User: The site on this target poses a mixed chemical problem. Greasy side chains on its helices need covering with nonpolar surface, the exposed edge of a strand offers backbone hydrogen bonds, and positively charged residues sit close by. The target is alpha-ribazole phosphatase from Moraxella, an enzyme of the vitamin B12 pathway, and the binder is a 65-residue miniprotein.
Target sequence: MQRLYFIRHGESLANAGGTPLPNADIPLTEKGHTQAKNRLTHWQQLGIRPSHIYHSAMLRTQQTALPFCQYYDMTASTLDLLDELNTLAFDAIEDISVDAHRLMNANWWQTVGLDDRHGVGADSFGEFMGRVDTFIGRIDDFADNTLFFGHGIWLGLLAYRLMNLPVRDNADIRRFRAFQTAMPMHNTVLYRLDVADDAKSLVWIAQP
Starting binder sequence: MVVIEIQDKKTGKIVEKQGPDEKDKKNAKLQIRTPKKPIDLKDKELKIIINPDDPEKRKEIKIDL

Folding the sequences together gives this model.
């Protein structure tokens, strides 16, 4: 029996509509830091010591992990397989309004093909899906009770791909997006992946 | 709670259902399981059902597969 735990990062400046920053550099808000500490309090009530802690390459996941690292006297490792989908090139969004950014991102979802890349530093959906599929293929390499700090769209795609649903083109990408937006995905949401033999089950852990 | 169904568009038959077991529903959980066998997606739709047991909060999202 193997259990892998996933926590979405706390509220970031991007979630709060702040000034655009390069994706890797987006920090938590003060509310995001509070959310991380509150999740640690909830986590302690579960009575589980993490065997290992991983975060994505993004600052916001490192910051969310920090209270856990401090409490357990552990050092987290960076796992870039956890990196969130980066839809738009930063140079295209750096000087536009919040509303223009939202419209550009919405158009990306409506038009992107699997291998299209918006610009420098942006992902194709295929590259993003490759990270998630690689993680799935390496699940057995992680110790029981490993804790991952990651992202909402990434976790949605994990769930989608665990159901063996294909993503071949824009129509599939839009299907995925509709699924992903329906999942519970508030900042610091906690999911557990249970692995027994060949069976995998991803569970939203209800909050107190 | 979120329940996911894959349903034949012509007959209405549910060919795959994902969601918490009946005993766990009051905690508003989501549970996704890897299917034991491949699912035939031809002529199917995916339904996402939010709060299936609460008529005031129930929502359905249908996605043609």
């Amino acid at each position: 029996m193997q259990r892998l735990y996933f926590i979405r990062h706390g509220e970031s400046l991007a979630n709060a509509g702040g000034t655009p920053l390069p994706n890797a550099d987006i920090p938590l808000t003060e509310k995001g830091h509070t959310q991380a500490k509150n999740r640690l309090t909830h986590w302690q009530q579960l009575g589980i010591r993490p065997s290992h802690i991983y975060h994505s390459a993004m600052l916001r996941t490192q910051q969310t992990a920090l209270p856990f690292c401090q409490y357990y006297d552990m050092t987290a490792s960076t796992l870039d397989l956890l990196d969130e989908l980066n839809t738009l090139a930063f140079d295209a969004i750096e000087d536009i309004s919040v509303d223009a950014h939202r419209l550009m991102n919405a158009n990306w979802w409506q038009t992107v093909g699997l291998d299209d890349r918006h610009g420098v530093g942006a992902d194709s959906f295929g590259e993003f899906m490759g990270r998630v599929d690689t993680f799935i293929g390496r699940i057995d390499d992680f110790a029981d009770n490993t804790l991952f700090f990651g992202h909402g769209i990434w976790l949605g795609l994990l769930a989608y791909r665990l159901m063996n649903l294909p993503v071949r083109d824009n129509a599939d990408i839009r299907r995925f997006r509709a699924f992903q937006t329906a999942m519970p995905m508030h900042n610091t949401v906690l999911y557990r992946l249970d692995v027994a033999d060949d069976a995998k089950s991803l569970v939203w852990i209800a909050q107190p | 709670m979120v329940v996911i169904e894959i349903q034949d568009k012509k007959t209405g038959k549910i060919v795959e259902k994902q969601g918490p077991d009946e005993k766990d529903k009051k905690n508003a959980k989501l549970q996704i399981r890897t299917p034991k066998k491949p699912i035939d997606l031809k002529d199917k739709e995916l339904k996402i059902i939010i709060n299936p047991d609460d008529p005031e909060k129930r929502k359905e999202i249908k996605i043609d597969l």
How does this binder meet the site?

Expert: Its third strand lies along the target's strand edge. Backbone hydrogen bonds join the binder's Leu30, Ile32 and Thr34 to the target's Trp204, Leu202 and Lys200. Beside them, binder residues Ile4, Ile32 and Ile48 cover the target's Phe179, while Pro35 rests on Met163 and Leu41 on Leu165 and Pro166. At the far end, Ile63 and Asp64 meet Arg175. All of this is modelled: computation supplies both the structures and the direction of each change in binding, and no measurement has confirmed either.

User: Start at the binder's C-terminus, in the loop after its last strand. Does L65A make this a better binder?

Expert: No, it's predicted to be no different. Leu65 only grazes the target's Arg175, and Ala65 does the same. Trimming a side chain that covers so little probably costs little. The parent sequence keeps Leu65.

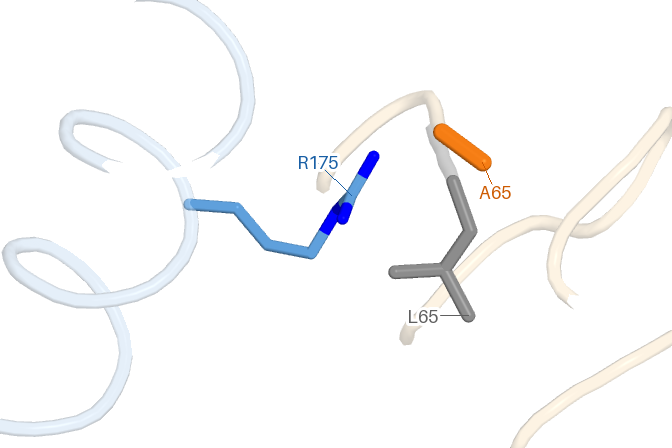
L65A, with the old side chain in gray, the new one in orange and the target's Arg175 in blue. Each close-up shows one of several predicted models, with close polar atoms joined by dashes; the text counts only contacts that most of the models share.

User: Lys29 begins the strand that pairs with the target. Is the K29M candidate worse at binding than the parent sequence?

Expert: No, the two are predicted to be comparable. Lys29 has only a marginal contact with the target's Trp204. Met29 lies against that ring and forms a backbone hydrogen bond with the same residue, yet the prediction shows no gain. The contacts don't explain why, and Lys29 stays.

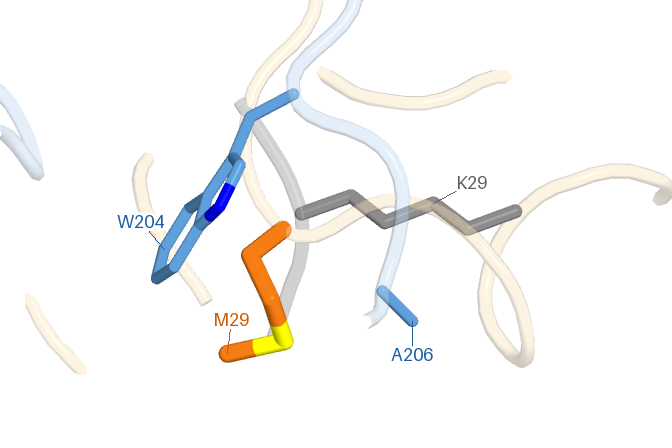
K29M, shown with the target's Trp204 and Ala206.

User: Two residues along, Gln31 hydrogen-bonds to the target's Ser201 and touches Val203. I hope you don't mind my asking, but does Q31W reduce how well the binder holds on?

Expert: Yes, the hold is predicted to weaken. Trp31 covers both Ser201 and Val203 but gives up the hydrogen bond. New contacts appear elsewhere, from Lys29 to Trp204 and from Leu65 to Leu165, without rescuing the candidate. The large ring may simply be too bulky here. Gln31 remains in the parent sequence.

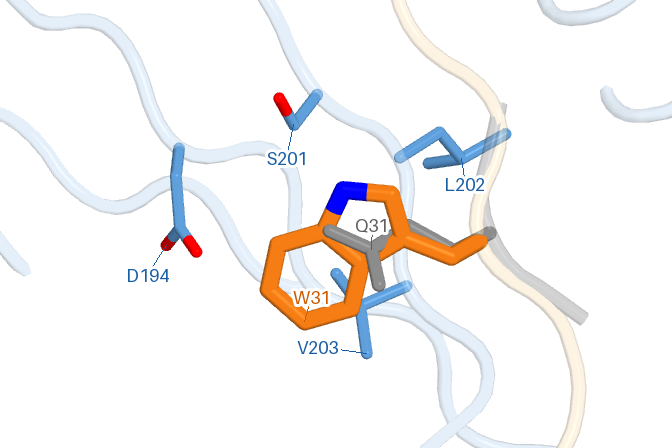
Q31W, shown with the target's Asp194, Ser201, Leu202 and Val203.

User: Take a much smaller nonpolar side chain at the same place. Would the Q31V candidate outcompete the parent sequence for the target?

Expert: Yes, plausibly it would; the prediction favors it. Val31 also loses the hydrogen bond to Ser201, but it keeps the contact with Val203, and Lys29 gains a backbone hydrogen bond with Trp204. A compact nonpolar side chain probably suits Val203, and the lost bond is evidently not essential. Q31V is carried forward.

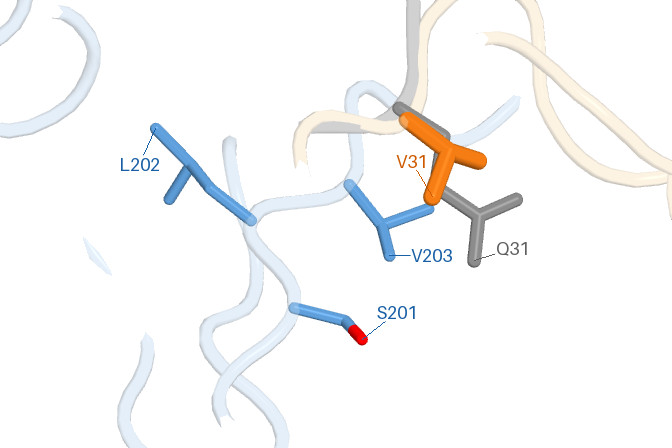
Q31V, shown with the target's Ser201, Leu202 and Val203.

User: Next to it, Leu30 touches the target's Met183 and Trp204. If you have time, could you check whether L30I gives the target a stronger partner than the parent sequence?

Expert: No, a weaker one, by prediction. Ile30 keeps the backbone hydrogen bond and the contact with Trp204, but it touches Tyr191 instead of Met183. Both side chains are equally greasy in character, so the difference is more likely one of shape. Leu30 stays.

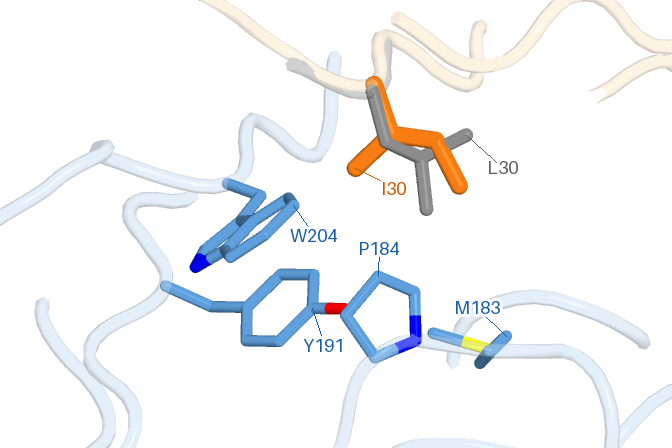
L30I, shown with the target's Met183, Pro184, Tyr191 and Trp204.

User: Arg33 is on the same strand, near the target's Lys200 and Ser201. Does R33Q make this a better binder?

Expert: Yes, it's predicted to be better. Arg33 has only slight contacts, with Leu162, Met163, Lys200 and Ser201. Gln33 forms a hydrogen bond to Ser201. It also removes a positive charge from the neighborhood of the positively charged Lys200, which probably helps. R33Q joins Q31V in the parent sequence.

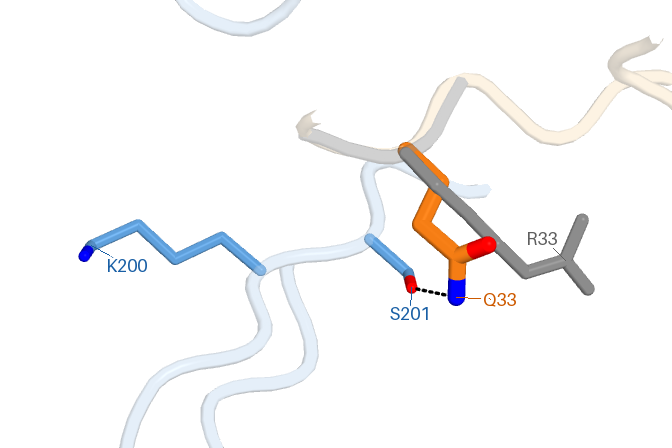
R33Q, shown with the target's Lys200 and Ser201.

User: Ala28 sits in the loop just before the pairing strand, near the target's Val203 to Ala206. Is the A28Y candidate worse at binding than the parent sequence?

Expert: Yes, it's predicted to be worse, even though it touches more. Tyr28 hydrogen-bonds to the target's Arg192 and lies against Arg192 and Val203, where Ala28 makes only light contact. Meanwhile Leu30 gains Tyr191, and Ile32 loses Ala159. A large side chain may crowd this spot. Ala28 is kept.

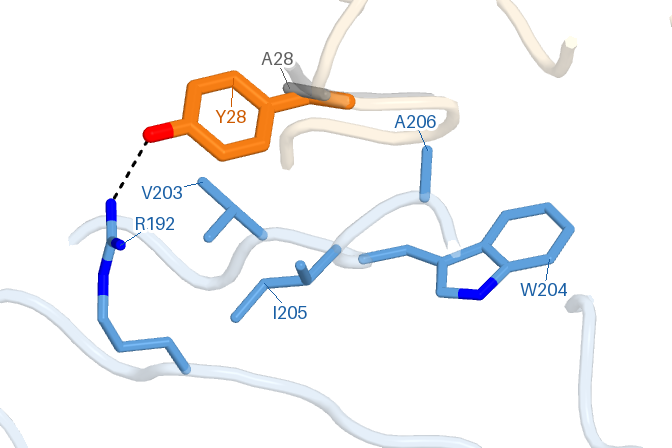
A28Y, shown with the target's Arg192, Val203, Trp204, Ile205 and Ala206.

User: Asp64 is at the end of the last strand, by the target's Arg175. Does D64N reduce the binder's hold?

Expert: No, the hold is predicted to be unaffected. Losing a negative charge near an arginine could look costly, but the modelled hydrogen bond to Arg175 comes from the binder's backbone, and it persists in Asn64. That may be why the side chain matters little. Asp64 stays.

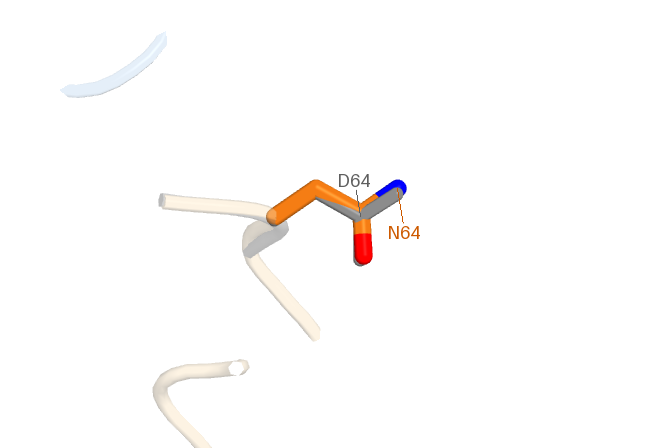
D64N, with no target residue close enough to the side chain to be drawn.

User: On strand four, Ile48 covers the target's Phe179 and Ala182. Would the I48F candidate outcompete the parent sequence?

Expert: Yes, plausibly; it's predicted to bind better. Phe48 keeps both contacts and adds Met183. Around it, Leu30 gains Pro184 while Ile32 and Leu46 gain Phe179, though Val2 gives up Pro184 and Ile4 gives up Phe179. The broader aromatic side chain probably covers more of this greasy patch. I48F is carried forward with Q31V and R33Q.

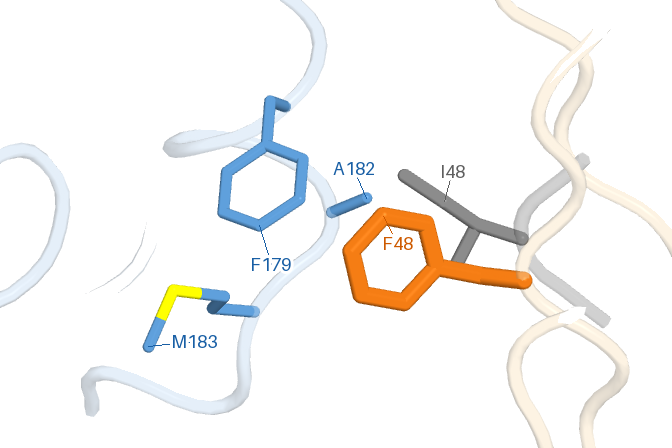
I48F, shown with the target's Phe179, Ala182 and Met183.

User: Return to Leu30, which now touches Pro184 and Trp204. Does L30Y give the target a stronger partner than the parent sequence?

Expert: No, a far weaker one, according to the prediction. Tyr30 retains the backbone hydrogen bond and both contacts, and even adds Met183 and Tyr191. The contact list therefore doesn't account for the large loss. A bulkier side chain carrying a polar hydroxyl may fit poorly in this nonpolar spot. Leu30 stays.

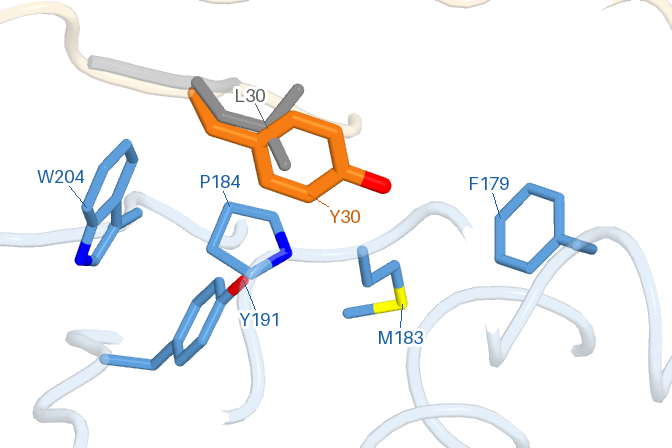
L30Y, shown with the target's Phe179, Met183, Pro184, Tyr191 and Trp204.

User: Ile61, on the last strand, touches the target's Ala182. Does I61M make a better binder?

Expert: No, it's predicted to be about the same. Met61 rests on Ala182 just as Ile61 does. One nonpolar side chain replaces another, so similar binding is unsurprising. The parent sequence keeps Ile61.

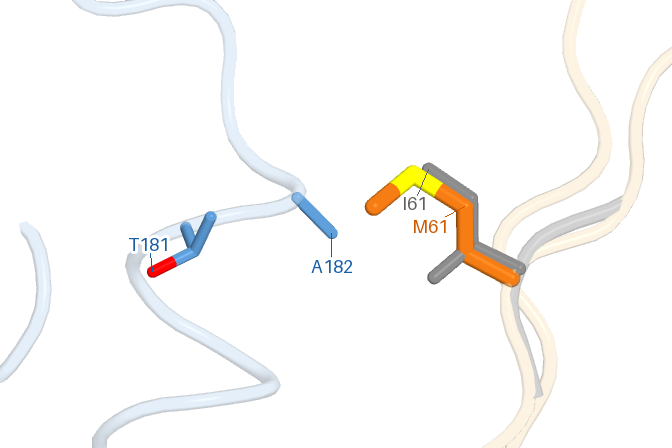
I61M, shown with the target's Thr181 and Ala182.

User: Pro35 follows the pairing strand and covers the target's Met163. Is the P35A candidate worse than the parent sequence?

Expert: Yes, it's predicted to be worse. Ala35 still reaches Met163 and gains a backbone hydrogen bond with Leu162, but its neighbors shift. Thr34's side chain bonds to the backbone of Lys200 instead of Leu162, Leu30 loses Pro184, and Ile32 loses Phe179, while Ile4 gains Met163 and Phe179. Alanine's smaller nonpolar surface may contribute. Pro35 is retained.

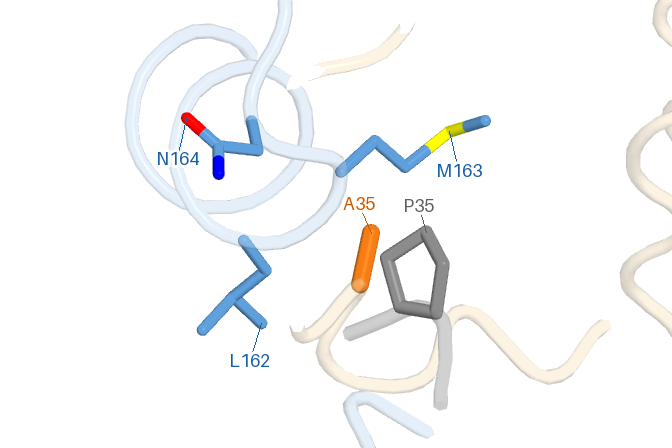
P35A, shown with the target's Leu162, Met163 and Asn164.

User: In the current parent, Lys29 lies against the target's Trp204 and Ala206. Does K29R loosen the hold?

Expert: No, the predicted hold is unchanged. Arg29 keeps both contacts and the backbone hydrogen bond with Trp204. Both side chains are long and positively charged, which fits the even result. Lys29 stays.

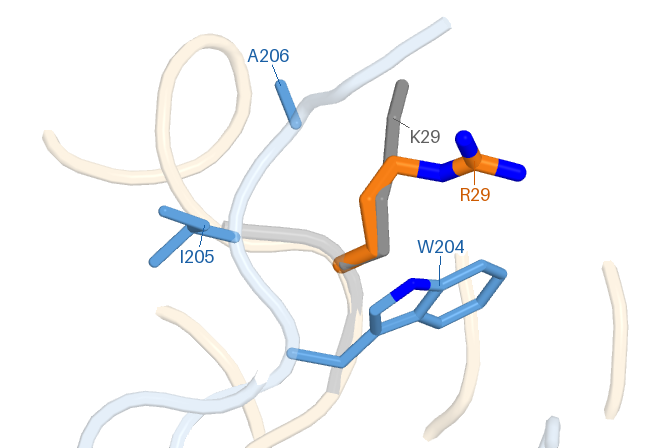
K29R, shown with the target's Trp204, Ile205 and Ala206.

User: Lys47 is on strand four, beside Phe48. Would K47L outcompete the parent sequence?

Expert: Plausibly not; the two are predicted to be evenly matched. Neither Lys47 nor Leu47 has a steady contact with the target, so there is little for the substitution to change at the interface. Lys47 remains.

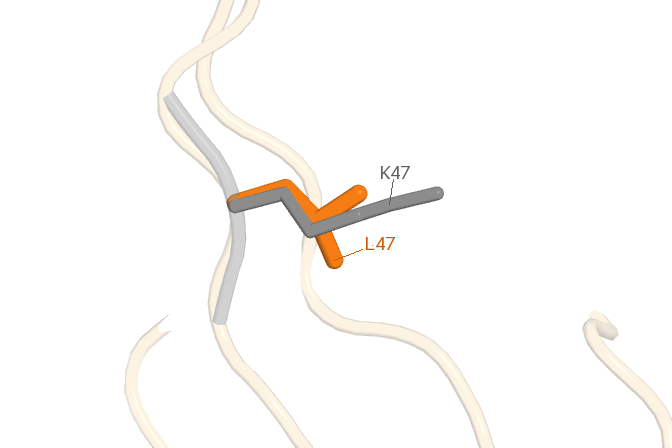
K47L, with no target residue close enough to be drawn.

User: Ile32 sits mid-strand, against the target's Ala159, Met163, Phe179 and Met183. Does I32L give the target a stronger partner?

Expert: No, an equivalent one, by prediction. Leu32 keeps all four contacts and the backbone hydrogen bond with Leu202. The only listed loss is distant, a backbone hydrogen bond from Leu65 to Arg175. Two nonpolar side chains of equal size seem interchangeable here. Ile32 stays.

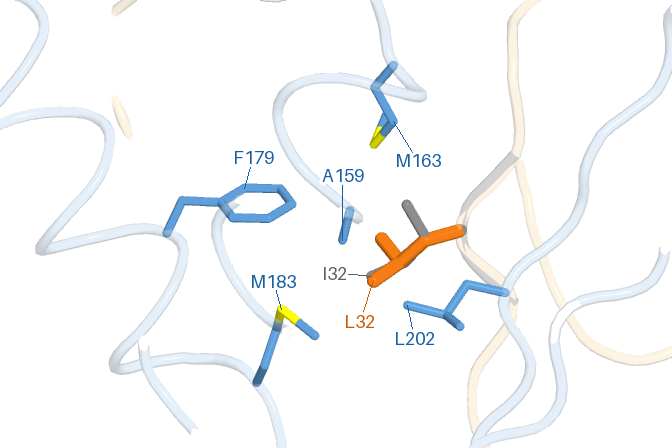
I32L, shown with the target's Ala159, Met163, Phe179, Met183 and Leu202.

User: Which sequence comes out best overall?

Expert: The parent carrying Q31V, R33Q and I48F, which is predicted to bind far better than the starting sequence.
Best binder sequence: MVVIEIQDKKTGKIVEKQGPDEKDKKNAKLVIQTPKKPIDLKDKELKFIINPDDPEKRKEIKIDL

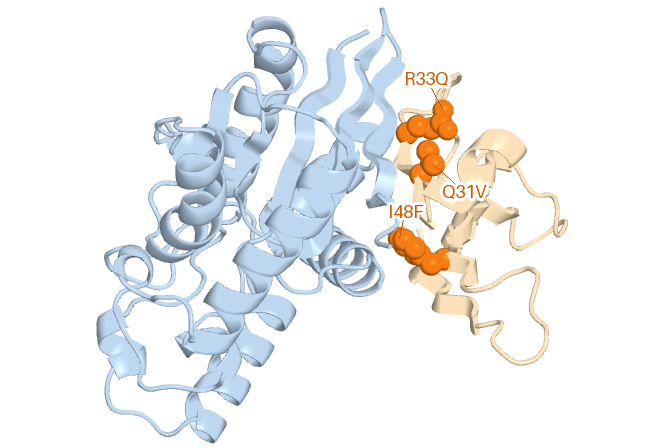
The whole complex, with the target in pale blue, the binder in pale orange and the side chains that differ from the start as orange spheres.

User: So what does this target want from a binder?

Expert: The predictions favor a strand, binder residues 29 to 34, laid along the target's edge at Lys200 to Trp204, with nonpolar side chains covering the helices. Position 30 wants leucine: isoleucine is worse and tyrosine far worse. Position 31 favors compact valine over glutamine or bulky tryptophan. Position 32 accepts isoleucine or leucine against Phe179 and Met163. At 33, neutral glutamine beats arginine, probably because Lys200 is near; its hydrogen bond to Ser201 becomes simple contact in the final model, so that bond is a less certain reason. Proline is preferred to alanine at 35, and phenylalanine to isoleucine at 48, over Phe179, Ala182 and Met183.

Avoid a large side chain at 28, and don't judge a substitution by its number of contacts, since A28Y and L30Y both add some and are predicted to lose. Positions 29, 47, 61, 64 and 65 tolerate the changes tried, which leaves them freer for other needs.